Q: How can a binder grip a site made of loops, where glycines offer little but backbone and lysines lie among hydrophobic side chains? That is the problem on this glutathione peroxidase.

The target is: MSIYEYTVTKANHESYSLAEYKNQVVLIVNTASECGFTKQFDGLEKLYQEYKGQGFTVLGFPCNQFGGQEPGSGAEAEQNCRLNYGVTFPIHEKIEVNGDNAHPLFKYIKEETKGIMGSKIKWNFTKFLVDRQGNVVARFAPTTTPEQLKKHIEKYL

The starting minibinder is: HLTPAERRRRRRLRRDYRNVQAERPESIRDFNRDIRKVLAQAEKIKTSPNPEAELEELIALAEDDVKYYAAIFAEQDSILAKIEAKLAQ

This is the structural model for those sequences.
Amino acid sequence: MSIYEYTVTKANHESYSLAEYKNQVVLIVNTASECGFTKQFDGLEKLYQEYKGQGFTVLGFPCNQFGGQEPGSGAEAEQNCRLNYGVTFPIHEKIEVNGDNAHPLFKYIKEETKGIMGSKIKWNFTKFLVDRQGNVVARFAPTTTPEQLKKHIEKYL
Amino acid sequence: HLTPAERRRRRRLRRDYRNVQAERPESIRDFNRDIRKVLAQAEKIKTSPNPEAELEELIALAEDDVKYYAAIFAEQDSILAKIEAKLAQ
Repeated sequence: MSIYEYTVTKANHESYSLAEYKNQVVLIVNTASECGFTKQFDGLEKLYQEYKGQGFTVLGFPCNQFGGQEPGSGAEAEQNCRLNYGVTFPIHEKIEVNGDNAHPLFKYIKEETKGIMGSKIKWNFTKFLVDRQGNVVARFAPTTTPEQLKKHIEKYL
Repeated sequence: HLTPAERRRRRRLRRDYRNVQAERPESIRDFNRDIRKVLAQAEKIKTSPNPEAELEELIALAEDDVKYYAAIFAEQDSILAKIEAKLAQ
């Protein structure tokens, strides 16, 4: 089982298979454009720029489930990220990450990184690291900064 | 006197305020559940082959979870304060 079995939809409503990212390291992040952690967009973009030439990408998924901090559409979230933080990695349509209506990709990656604390995503900017074979290898808390992720990403480059 | 647009904005703010207020007790219950899981895992460690190393890992995980909920509570407080300020205008 891998992330390559899942289809996602970009903010422009174009759907695609994550199999597109075979042989790349992927960082999957639930985002919010009005959160106190929005400075992390700068750091995520720096990671993307630093490692994209080595087969690395970041996939942002806007979500309104934590503090109501993503009230608009995915397209509005994408515009906000690009204008305010210069984000160039893919931003997707707004989704849910917890509950019965959670996107199938997030149900999967949560279960693959389930620890003793369960699978529930607790806040905006939770990160999931995926290796070049589509295996979910780690989950990182909102309080783990993009800079702190460098050593973990480099293990799988 | 408030315009229709201003009334809609204030209704949205009050709704958002109520929703964040409701999130706080849920976050507290989730944290308490996590603590119970830590305690249950500690009982399992008693019979493990390497209890000292496993306990160290469990403590680090619990400390990270405390930091997560502290950050969540700070964000919720910040959101509530911002809404209160907007409604006072």

A: It begins with two helices. Binder Asp34 and Asp65 form salt bridges with target Lys122, binder Leu61 covers target Ile116 and Met117, and binder Glu23 and Glu75 hydrogen-bond to glycine backbones. All structures and binding effects here are computed predictions, not laboratory measurements.

Q: Taking the best design so far as each round's baseline, is binding lower or higher after E26Q?

A: Essentially the same, by prediction, so the substitution is dropped. Binder Glu26 has no steady contact, and glutamine only grazes target Lys120. Binder Tyr68 and Tyr69 gain hydrogen bonds to target Lys122 without evident benefit.

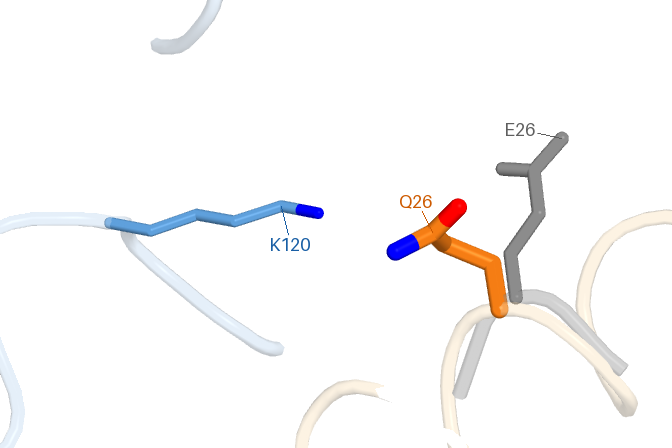
E26Q beside target Lys120, with the old side chain gray, the new one orange and target residues blue. Only one of the repeated predictions is pictured each time, with dashes for its possible hydrogen bonds; the text counts only contacts that most of the models share.

Q: How does V20Y change affinity?

A: It is predicted to lower it sharply. Binder Val20 rests against target Gly67, and with tyrosine no reliable pose emerges. The ring may be too large to sit so near the backbone.

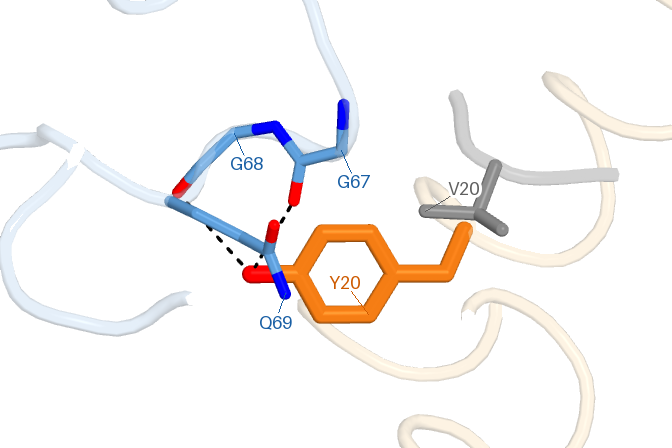
V20Y with target Gly67, Gly68 and Gln69.

Q: Does the E75L variant bind less or more avidly than the baseline?

A: Far less avidly, the model predicts. Binder Glu75 hydrogen-bonds to the backbone of target Gly36 and lies against Trp123. Leucine's side chain cannot make that bond, which may contribute, though the variant cannot be placed confidently.

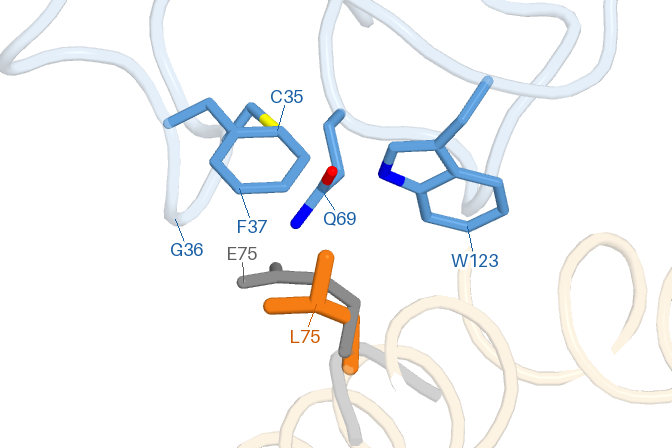
E75L with target Gly36, Phe37 and Trp123.

Q: In what direction, if any, would I79Y move binding?

A: Downward, by prediction. Binder Ile79 sits against target Gly67 and Gln69, whereas the tyrosine variant has an uncertain pose. This loop may favor a more compact side chain.

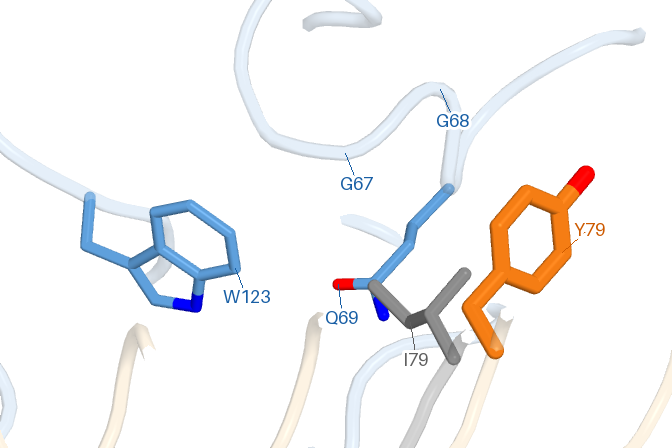
I79Y with target Gly67, Gln69 and Trp123.

Q: In the model, does D65N+Y69D tighten or loosen the complex?

A: It tightens the modelled complex, and both substitutions enter the baseline. Binder Asn65 stays against target Met117 but trades aspartate's salt bridge with Lys122 for a hydrogen bond. Binder Asp69 forms a salt bridge with that lysine, where tyrosine only packed. The charge may be better placed there, but neither substitution can be credited alone.

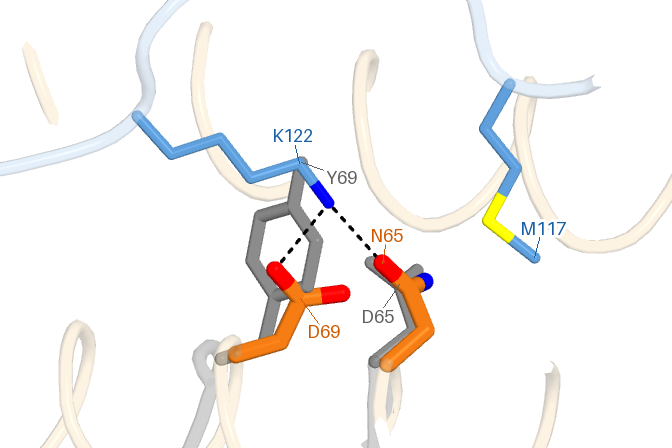
D65N+Y69D with target Met117 and Lys122.

Q: Is binding lower or higher after I72L?

A: Much lower, by prediction. Binder Ile72 touches target Lys122 and Trp123, while leucine keeps only the tryptophan. Binder Asn65 also loses its hydrogen bond to that lysine, and binder Ile79 leaves target Gly67. Merely moving a branch point seems to unsettle neighboring contacts.

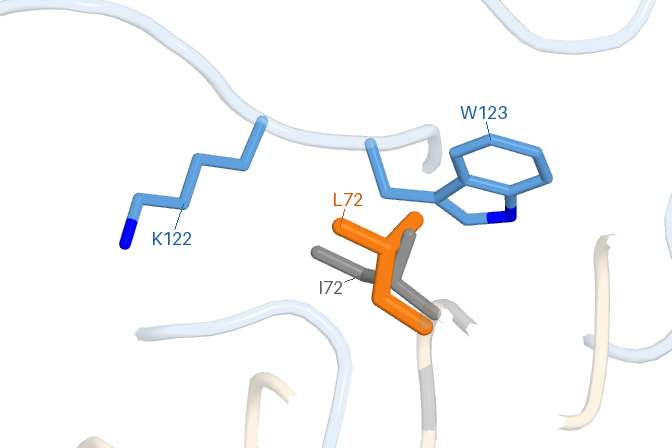
I72L with target Lys122 and Trp123.

Q: How does Y68F+I79H change affinity?

A: It is expected to lower it. Binder position 68 shifts from target Ala141 to Lys122, Trp123 and Pro142. Binder His79 keeps target Gln69 and hydrogen-bonds to the Gly67 backbone, but lacks isoleucine's packing against Gly67 and Trp123. That loss may matter, although either substitution could be responsible.

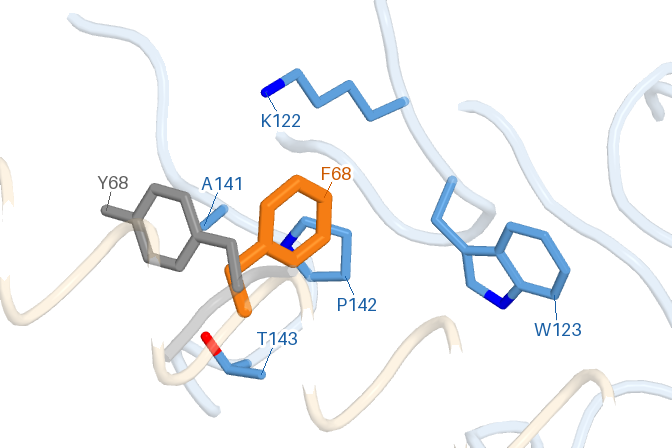
Y68F with target Lys122, Trp123, Ala141 and Pro142.

Q: Does the K37Y variant bind less or more avidly?

A: Far less avidly, as computed. Binder Lys37 leans on target Met117. Tyrosine adds target Ile116, while binder Gln41 loses its hold on that residue. The ring may displace its neighbor, though this hardly explains so large a drop.

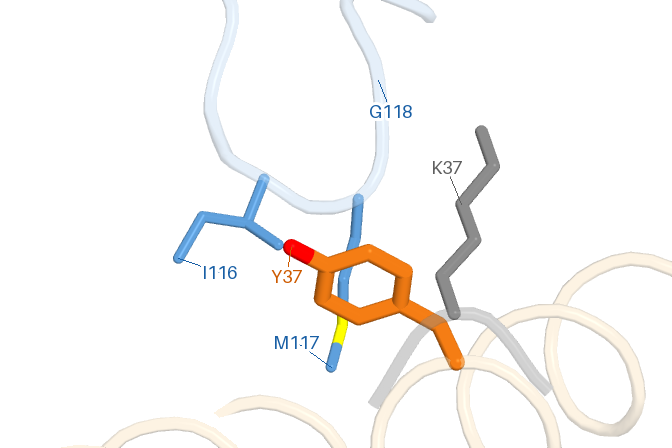
K37Y with target Ile116, Met117 and Gly118.

Q: Which way, if any, would I72W move binding?

A: Steeply downward in the prediction, with no dependable pose. The space binder Ile72 fills against target Lys122 and Trp123 probably cannot take an indole. Together with the leucine result, this suggests that shape matters beyond hydrophobicity.

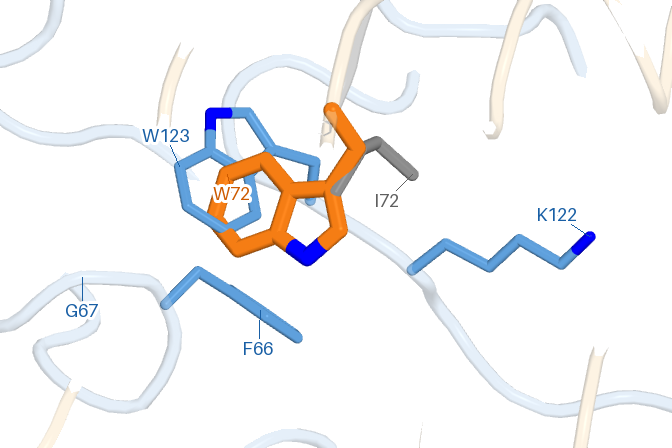
I72W laid onto the earlier design's pose, with target Phe66, Lys122 and Trp123.

Q: Does A71P+E75D tighten or loosen the complex?

A: It greatly loosens the modelled complex and leaves the pose uncertain. Binder Ala71 only brushes target Phe37 and Thr143, but proline could distort the second helix. Aspartate may also be too short for binder Glu75's bond to target Gly36. These effects cannot be separated.

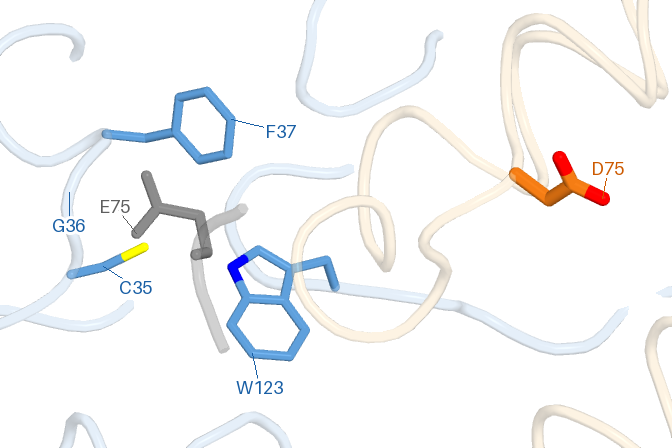
E75D laid onto the earlier design's pose, with target Gly36, Phe37 and Trp123.

Q: Is binding lower or higher after Y68E?

A: Higher, the model predicts, and Y68E joins the baseline. Binder Tyr68 touches target Ala141, while glutamate lies along both Ala141 and Pro142. It forms no salt bridge, so the gain may come from a slimmer, flexible chain fitting this loop.

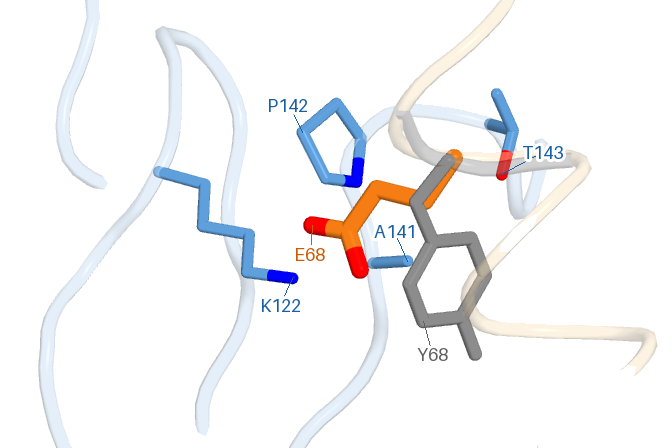
Y68E with target Ala141, Pro142 and Thr143.

Q: How does P25A change affinity?

A: It is predicted to raise it, and the substitution is kept. Neither residue at binder position 25 touches the target steadily, so contacts do not explain the gain. Alanine may stabilize the first helix by restoring the backbone amide hydrogen that proline lacks.

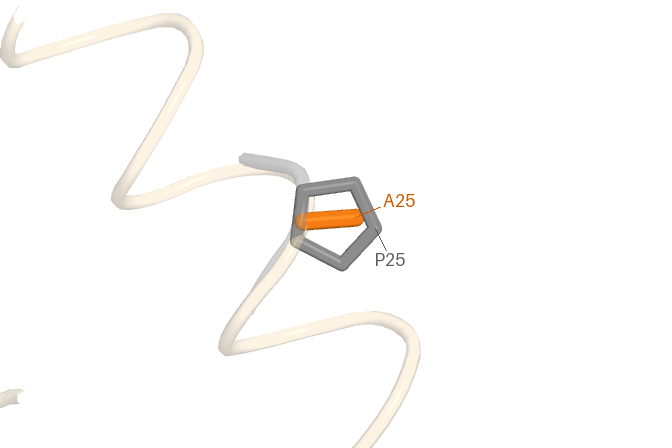
P25A, with no target residue near enough to draw.

Q: Does the L39Q variant bind less or more avidly?

A: About equally, by prediction, so the baseline stands. Neither leucine nor glutamine at binder position 39 has a lasting target contact, which probably explains the indifference.

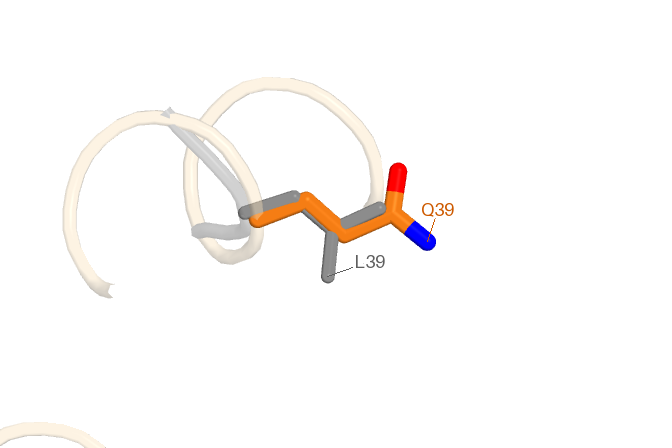
L39Q, with no target residue near enough to draw.

Q: In what direction, if any, would K37A move binding?

A: Predicted binding stays about level, and lysine remains. In this baseline, binder Lys37 only skims target Ile116, Met117 and Gly118, and alanine just grazes Ile116. The long side chain appears dispensable, even though tyrosine is poorly tolerated.

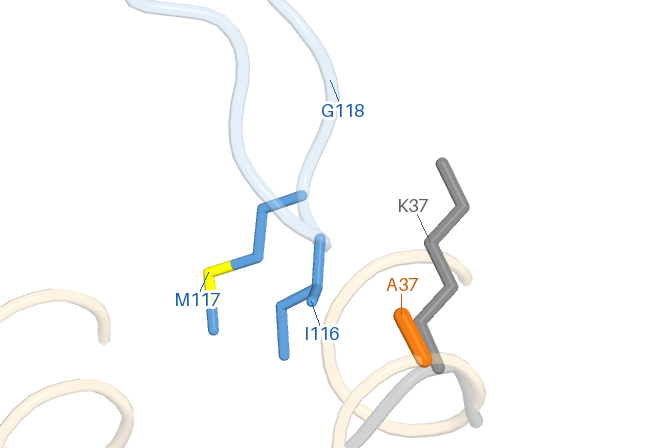
K37A with target Ile116, Met117 and Gly118.

Q: Does E75V tighten or loosen the complex?

A: It loosens the modelled complex. Valine preserves binder Glu75's packing against target Phe37 and Trp123 but loses the Gly36 hydrogen bond, and binder Ile79 slips off target Gly67. The bond may anchor this stretch of helix.

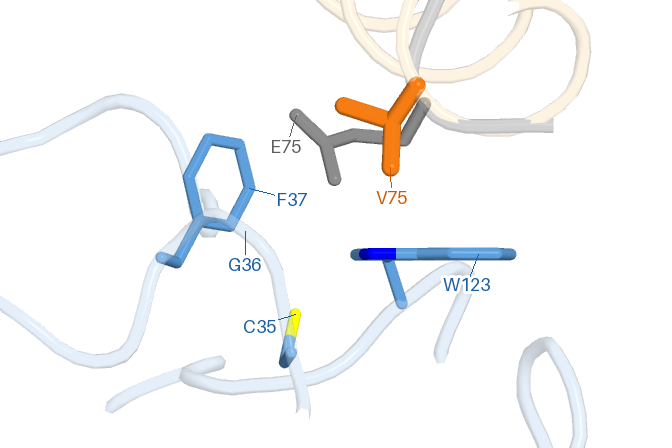
E75V with target Gly36, Phe37 and Trp123.

Q: Is binding lower or higher after E75H?

A: Lower, as computed. Histidine also retains target Phe37 and Trp123 without bonding to Gly36. Binder Lys37 gains packing against target Met117, and binder Glu68 a hydrogen bond to target Thr143, but these apparently do not compensate.

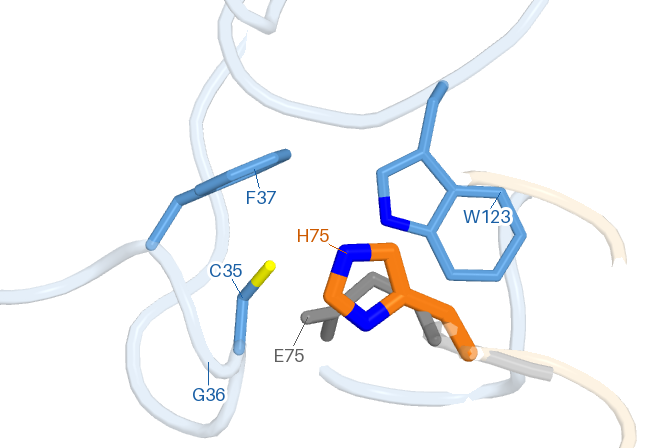
E75H with target Gly36, Phe37 and Trp123.

Q: How does E75Y change affinity?

A: It is expected to lower it. Tyrosine meets target Phe37 and Trp123, as glutamate does, but the Gly36 bond is again missing. Even beside two aromatic residues, a ring seems a poor exchange for that bond.

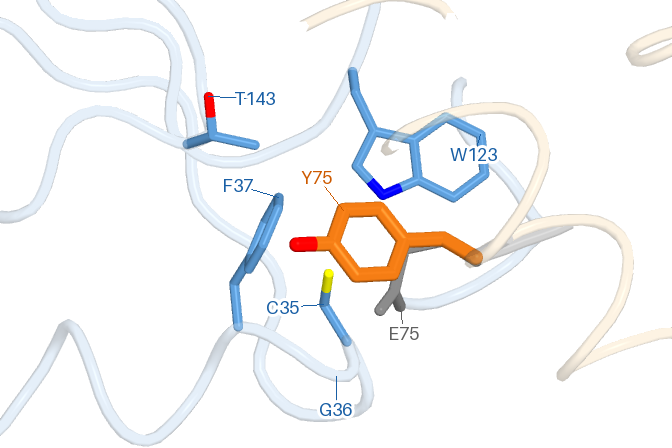
E75Y with target Gly36, Phe37, Trp123 and Thr143.

Q: Which design is best overall?

A: The one carrying P25A+D65N+Y68E+Y69D, which is predicted to bind far better than the start and has a confidently modelled interface.

Its sequence is: HLTPAERRRRRRLRRDYRNVQAERAESIRDFNRDIRKVLAQAEKIKTSPNPEAELEELIALAEDNVKEDAAIFAEQDSILAKIEAKLAQ

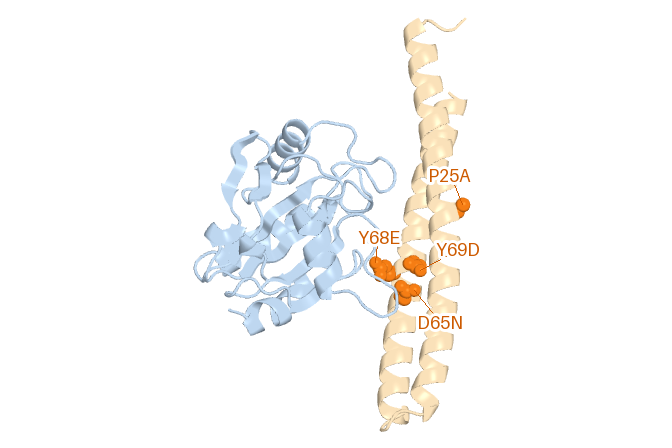
The whole final complex, target pale blue and binder pale orange, with side chains that differ from the start as orange spheres.

Q: What does this target want from a binder?

A: The predictions favor acidic and polar partners for its lysines. Binder Glu26 and Asp30 pair with target Lys120, although the charge at 26 appears optional in the starting design. Binder Asp34 and Asp69 pair with target Lys122, supported by a hydrogen bond from binder Asn65.

They also favor compact aliphatic packing: binder Val20 and Ile79 at the target's Gly67 loop, binder Leu61 over target Ile116 and Met117, and specifically isoleucine at binder position 72, against target Lys122 and Trp123. Glutamate suits binder position 68, beside target Ala141 and Pro142. At binder position 75, where it reaches the target's Gly36 backbone, glutamate outperforms every alternative tried.

The predictions argue against large rings at binder positions 20, 37, 72 and 79, against proline within the helices, most clearly at 25, and against giving up that backbone hydrogen bond for packing alone.